# Mutational analysis of a nanobody designed against a Uma2 family endonuclease

The target is a Uma2 family endonuclease from Chloroflexota.

Target sequence: MSEGLENRERDLEKKRKDYAEGGIPEYWIIDPQEQKITVLKLEGVAYAVHGEFAPGVSASSALLNGFSVDVEAVFAAAKQ

Starting nanobody, numbered sequentially: QVQLVESGGGLVQPGGSLRLSCAASGITFHPFMEGWYRQAPGKQRELVARSILGVLTNYADSVKGRFTISRDNDKSTVYLQMNSLKPEDTAVYYCNIIYPDASSGRMSESWGQGTQVTVSS

Co-folded model of the target and the binder:
């Protein structure tokens, strides 16, 4: 129960570190448990948070100016 | 540097099914968008199916309900399941991805070389 959640959180942090080490310039974390989309932008060797977006707003890309997705639509589609 | 290779095309009878695969290499597979396009002889390339973040899908009206886009991140592969195929689906099918590109620090677009689908009795 709590050990499974801690392992998931550890896996997510490892993936974030791996992507930053790989130089991936933008990374989107879709978290259905928290109903949140986090958009990370690579600044140097580590990610900075571009934004955290909840249902009711659109999540924007840091790299594609003017691009956004409806957060509520993302979570509605992910349930199916 | 990024290579996309389509497979799964071929000759099939009307009403049949095919599953196209698009295997990606040369990147950490983290596409922002993926899609399938097709081009019949003498026509412009048209969008068939697109997925954003692997969850928000959009289909051409002509294929809606018959085709399904999906992806398997562990296999670095995008799929197009094509059911109830019709002669008008005959075309070369191309996969496409838009992805955050570590080498440029920008979003980049890559295309496969295409796979032929022929629907004929």

All structures and changes in binding reported here are computed predictions, not measurements.

## 1. P100Y

P100Y replaces a binder CDR3 proline that rests on target I24 and P25. Compared with the starting design, the initial reference, its predicted binding is judged far worse. No reliable complex emerges, perhaps because tyrosine is too bulky here or the loop needs proline's rigidity.

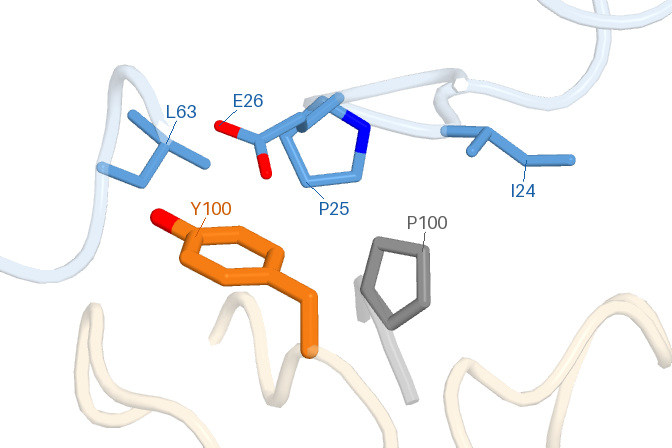
P100Y near target I24 and P25, with the old side chain gray, the new one orange and target residues blue. Here and below, any dashes link polar atoms that lie close in one sampled model; the description keeps to bonds found in a majority of the models.

## 2. T28L+F32L+L56R

T28L+F32L+L56R alters binder T28, which contacts target Y19; F32, which contacts W28, L64 and F67; and L56, which contacts V69, A73 and V74. Predicted affinity stands far below that of the reference. The binding mode is uncertain. Arginine plausibly suits its nonpolar surroundings poorly, but any of the mutations could contribute.

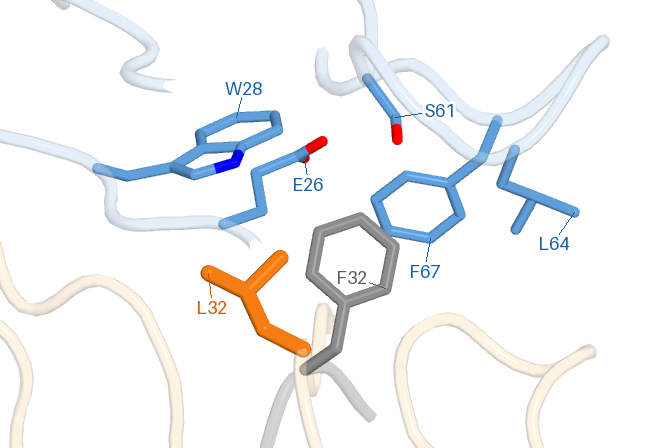
F32L near target W28, L64 and F67.

## 3. I52S+L56I+R106L

In the binder, I52 lies against target F67, L56 covers V69, A73 and V74, and R106 grazes P25 and L63. I52S+L56I+R106L appears to impair modelled binding. The new contacts are unresolved, although small, polar serine would probably cover target F67 less well than isoleucine.

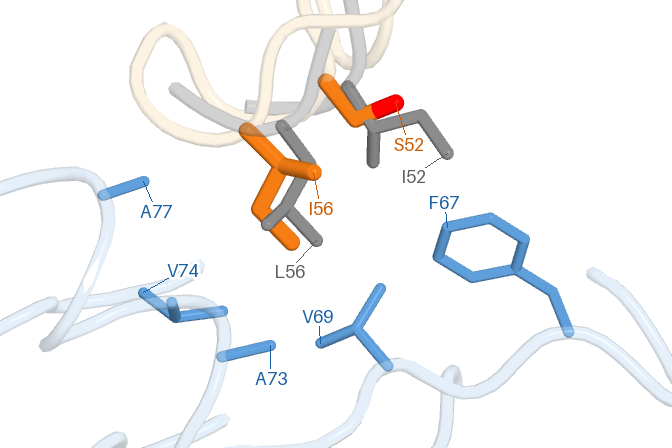
L56I and I52S near target F67, V69 and V74.

## 4. F32Y+L56E+A102L

F32Y+L56E+A102L changes binder residues resting on target W28, V74 and G23, respectively, among other partners. In our computational screen, it is predicted to weaken binding greatly. The nanobody cannot be placed reliably. One possible cost is burying glutamate's charge against a hydrophobic surface.

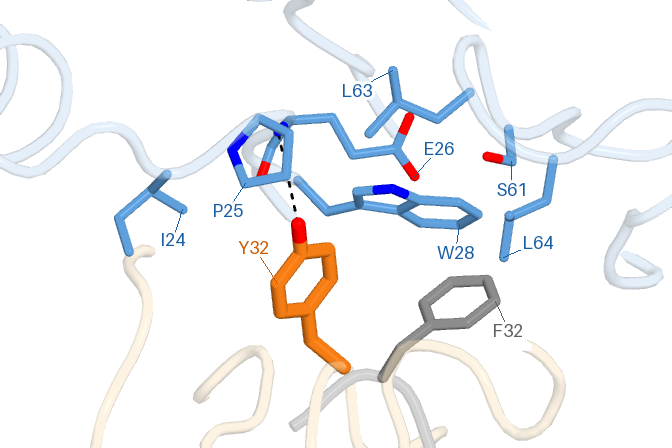
F32Y near target E26, W28 and L64.

## 5. L53A+V55L+P100G

The binder is changed by L53A+V55L+P100G, where L53 contacts target W28 and I30, V55 skims V74 and A77, and P100 meets I24 and P25. Severe impairment of predicted binding follows, with no dependable structure. Alanine may leave a cavity and glycine may loosen CDR3.

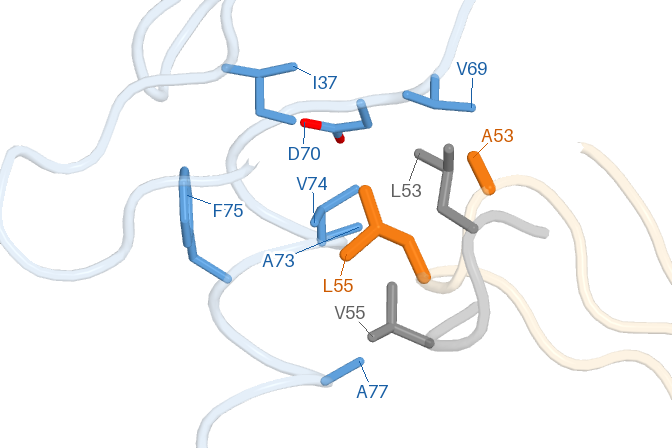
L53A and V55L, overlaid on the reference pose, near target V69, V74 and A77.

## 6. F32Y+L56F+A102D

F32Y+L56F+A102D revisits the binder positions lying against target W28, V74 and G23. Next to the reference, this candidate is predicted to bind far worse. Its geometry is uncertain, leaving the added hydroxyl, ring and charge all possible causes.

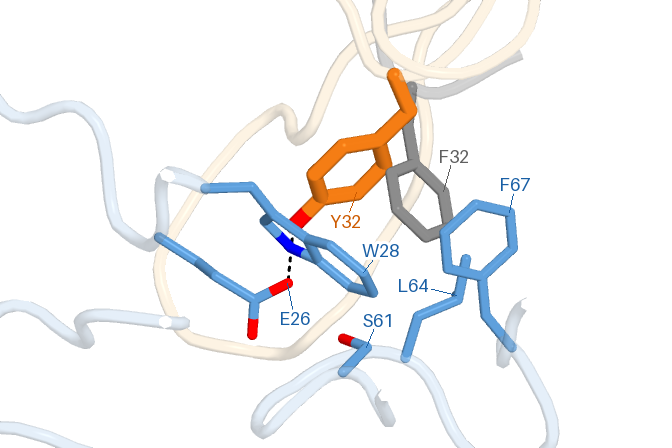
F32Y near target W28, S61 and F67.

## 7. M33P+A102L+G105R

M33P+A102L+G105R replaces binder M33, on target F67; A102, on G23; and G105, which only brushes P25 and L63. Against the reference, its computed binding is judged much worse. No clear pose results. Proline might distort the backbone at the end of CDR1, though its effect is not isolated.

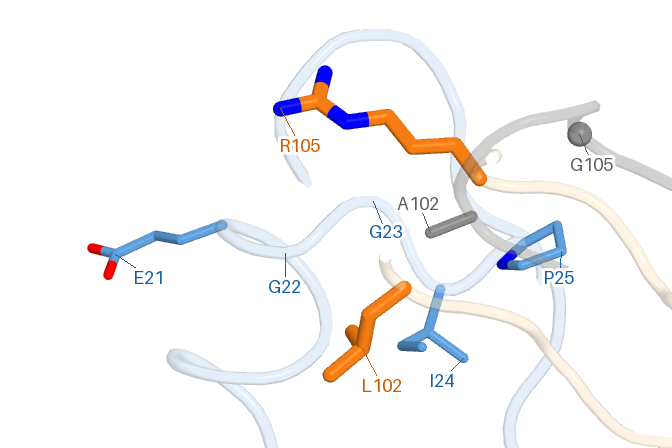
A102L and G105R near target G23, I24 and P25.

## 8. L53Y+G105F

Binder L53 sits against target W28 and I30, while G105 lies at the margin, near P25 and L63. Expected affinity after L53Y+G105F falls far below that of the reference. Contacts cannot be assigned, but the aromatic rings may need more room than is available.

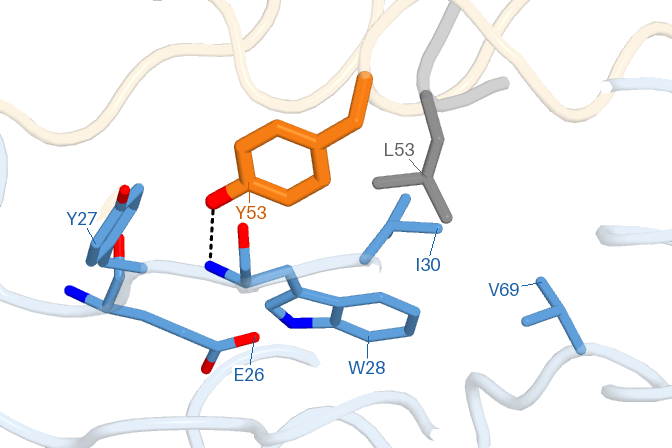
L53Y near target W28, I30 and V69.

## 9. L53S+M107H

L53S+M107H affects binder L53, on target W28 and I30, and M107, on E26, L63 and L64. The pair appears to impair modelled binding severely. The complex is poorly defined. Both replacements are more polar, which probably sacrifices hydrophobic packing.

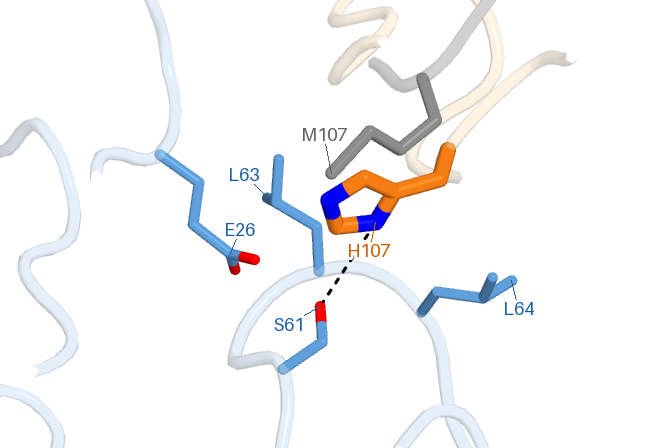
M107H near target E26, L63 and L64.

## 10. F29W+L53F+R106Y

F29W+L53F+R106Y alters binder L53, on target W28 and I30, and two peripheral binder residues: F29, near Y19, and R106, near P25 and L63. Our screen predicts much weaker binding and finds no trustworthy arrangement. Hydrophobicity alone may not suffice at position 53, although the accompanying mutations confound that reading.

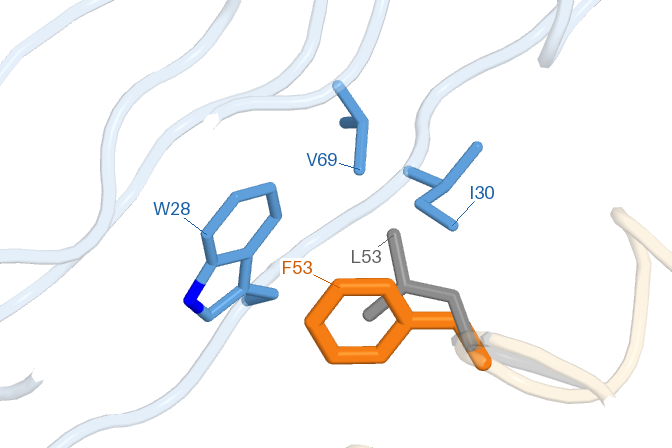
L53F, overlaid on the reference pose, near target W28, I30 and V69.

## 11. H30D+G105R

The binder receives H30D+G105R, where H30 contacts target Y19 and Y27, and G105 grazes P25 and L63. Predicted binding is enhanced, and this candidate becomes the reference.

Binder D30 forms a salt bridge with target K15 and a hydrogen bond with Y19, against which it also packs. R105 makes only glancing contacts with target G23, P25, L42, G44 and L63. A carboxylate complements both lysine's charge and tyrosine's hydroxyl, which may explain the gain, but neither mutation is tested alone.

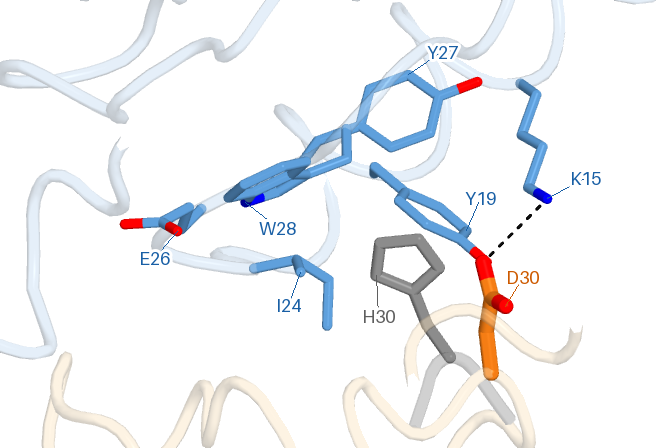
H30D near target K15, Y19 and Y27.

## 12. F32M

F32M removes the binder CDR1 ring that contacts target W28, L64 and F67. Next to the reference, the candidate is predicted to bind better, and it is carried forward.

M32 keeps target W28 and F67 but gives up L64. Elsewhere, binder R105 gains a hydrogen bond to the target G44 backbone, while D30 loses its salt bridge. The contacts do not clearly explain the gain; flexible methionine may fit the target's aromatic rings more comfortably than rigid phenylalanine.

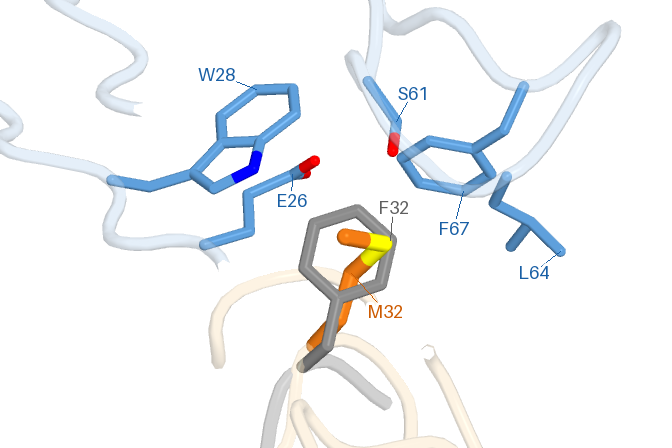
F32M near target W28, L64 and F67.

## 13. T28M+M32W

T28M+M32W enlarges binder T28, on target Y19, and M32, on W28 and F67. Assessed against the reference, its predicted binding is far worse. Both positions keep their partners and W32 also reaches target V69, but binder D30 loses its hydrogen bond to Y19 and M33 loses F67. The added bulk may displace neighbouring CDR1 residues.

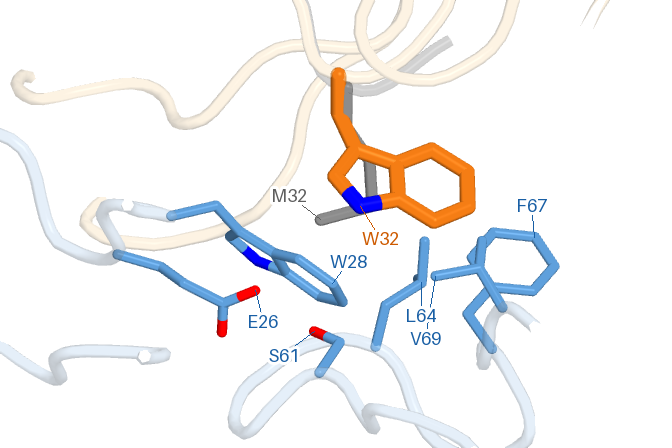
M32W near target W28, F67 and V69.

## 14. T28I+F29L+V55Y

In the reference, binder T28 contacts target Y19, F29 has no consistent partner, and V55 touches A78. Computed affinity after T28I+F29L+V55Y stands above that of the reference, and all three mutations are retained.

Binder L29 takes over packing against target Y19 as I28 disengages, and Y55 spans I30, V74 and A78. The salt bridge from binder D30 to K15 returns, while binder L53 and M107 gain contacts with F67 and L63, respectively. Broader coverage by tyrosine and a reseated CDR1 could both contribute.

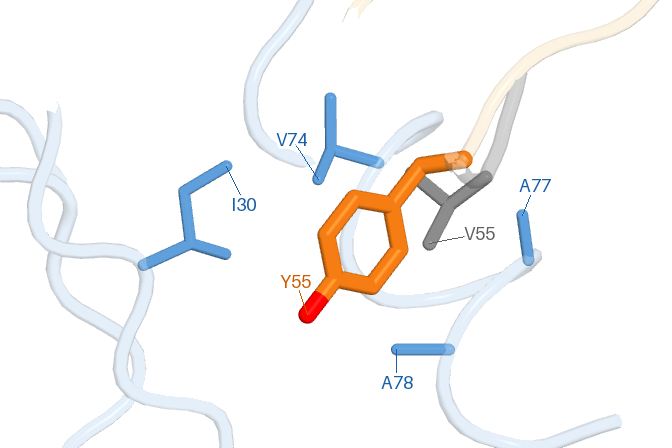
V55Y near target I30, V74 and A78.

## 15. L53M+D101Y

Binder L53 now contacts target W28, I30, F67 and V69, whereas D101 scarcely reaches P25. L53M+D101Y appears to impair modelled binding greatly, leaving no credible pose. Methionine may not reproduce leucine's branched shape, or tyrosine may disturb CDR3.

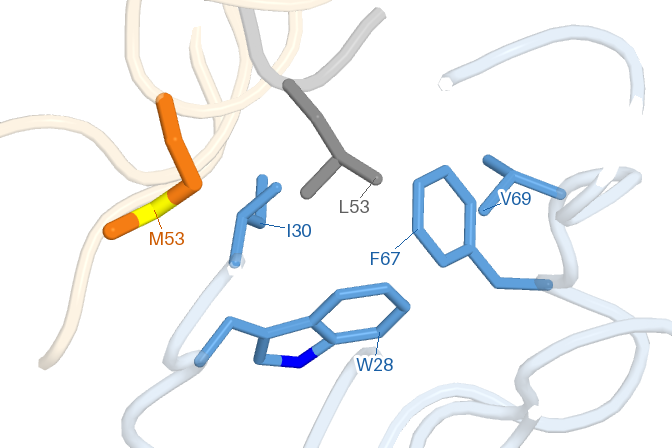
L53M near target W28, I30, F67 and V69.

## 16. L29I+L53R

L29I+L53R changes binder L29, on target Y19, and L53, in the hydrophobic cluster around target W28. The screen predicts sharply weakened binding. The interface is unresolved, but burying arginine among nonpolar side chains would likely be costly.

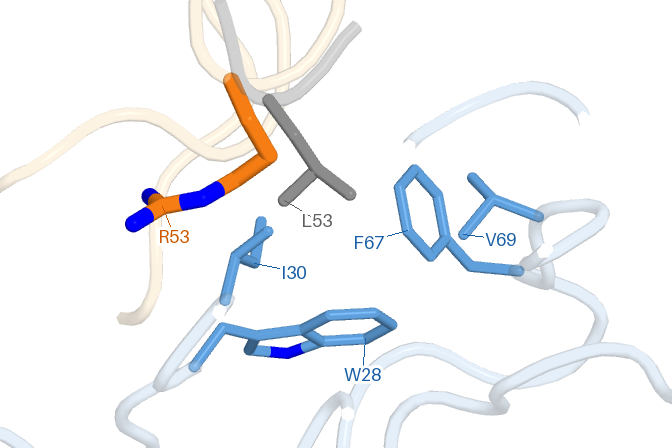
L53R, overlaid on the reference pose, near target W28, I30 and F67.

## 17. M32N

The binder is changed by M32N, removing the methionine that lies on target W28 and F67. A large loss of predicted binding follows, without a reliable structure. This single mutation suggests that asparagine is too short or too polar for these aromatic partners.

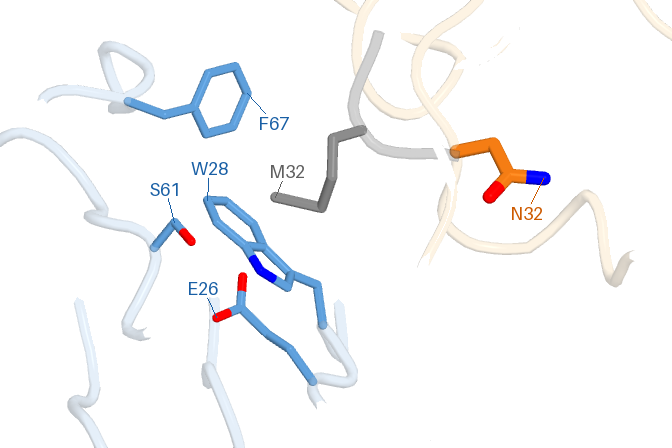
M32N near target W28 and F67.

## 18. M33V+L56W+P100L

M33V+L56W+P100L replaces binder M33, on target F67; L56, on V69, A73 and V74; and P100, on I24 and P25. Relative to the reference, the candidate is expected to bind far worse. Its placement is uncertain. The replacements remain hydrophobic, so altered shape is a plausible cause.

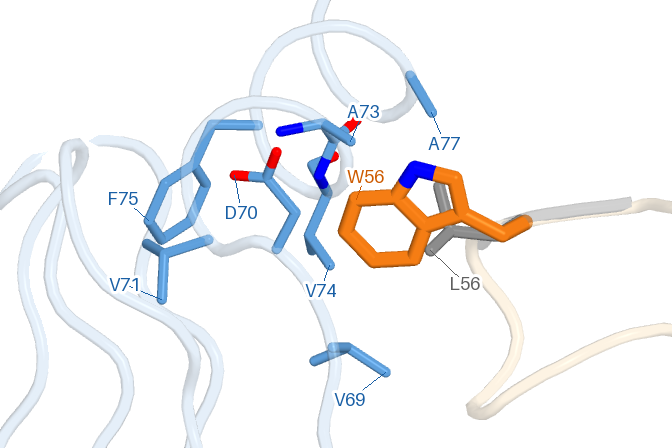
L56W, overlaid on the reference pose, near target V69, A73 and V74.

## 19. D30Y+I52L+L53V

D30Y+I52L+L53V alters binder D30, which pairs with target K15 and Y19; I52, on F67; and L53, on W28, I30, F67 and V69. Against the reference, its predicted binding is judged far worse.

The nanobody shifts. Its Y30 lies against target Y19 and Y27 without the salt bridge or hydrogen bond, L52 picks up the V69 contact that V53 lacks, and M33 leaves F67. Lost polar interactions and rearranged packing may both matter.

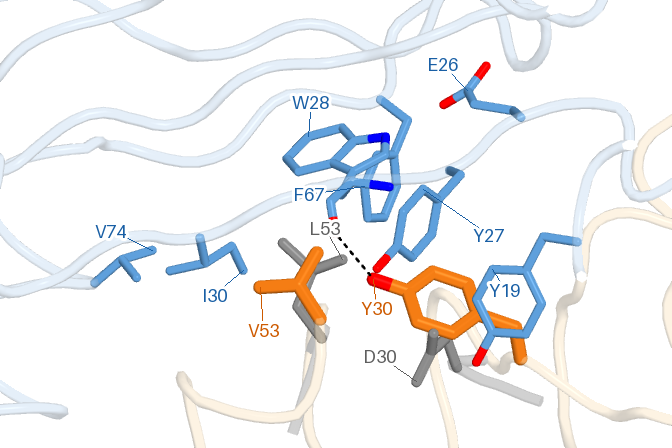
L53V and D30Y near target Y19, Y27, W28 and F67.

## Final design and interface preferences

The best design is candidate 14, which carries T28I+F29L+H30D+F32M+V55Y+G105R. It is predicted to bind far better than the starting nanobody, with a confidently modelled interface.

Final sequence: QVQLVESGGGLVQPGGSLRLSCAASGIILDPMMEGWYRQAPGKQRELVARSILGYLTNYADSVKGRFTISRDNDKSTVYLQMNSLKPEDTAVYYCNIIYPDASSRRMSESWGQGTQVTVSS

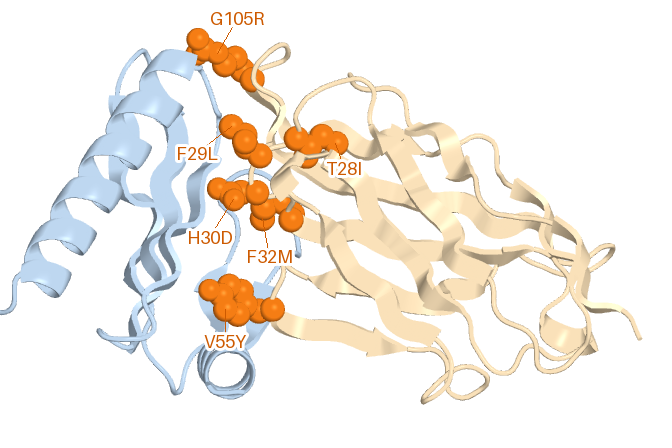
The final complex, with the target pale blue, the binder pale orange and side chains differing from the start as orange spheres.

The predictions favor medium-sized hydrophobic side chains over target W28, I30, F67 and V69, supplied by binder M32, M33, I52 and L53. Evidence is most direct at position 32, where methionine outperforms both phenylalanine and asparagine. Binder Y55 and L56 extend this packing onto the target helix around V74.

Around that core, the predictions favor a small acidic residue at binder position 30, facing target K15 and Y19, with nonpolar L29 alongside. In CDR3 they favor keeping rigid P100 on target I24 and P25. Small A102 and long R105 cover target G23, and flexible M107 meets E26, L63 and L64.

They argue against tyrosine at binder position 100 and asparagine at 32. Tryptophan or tyrosine at 32, and every tested replacement of M33, I52, L53 or L56, also accompany weaker predicted binding, although always in combination with other mutations.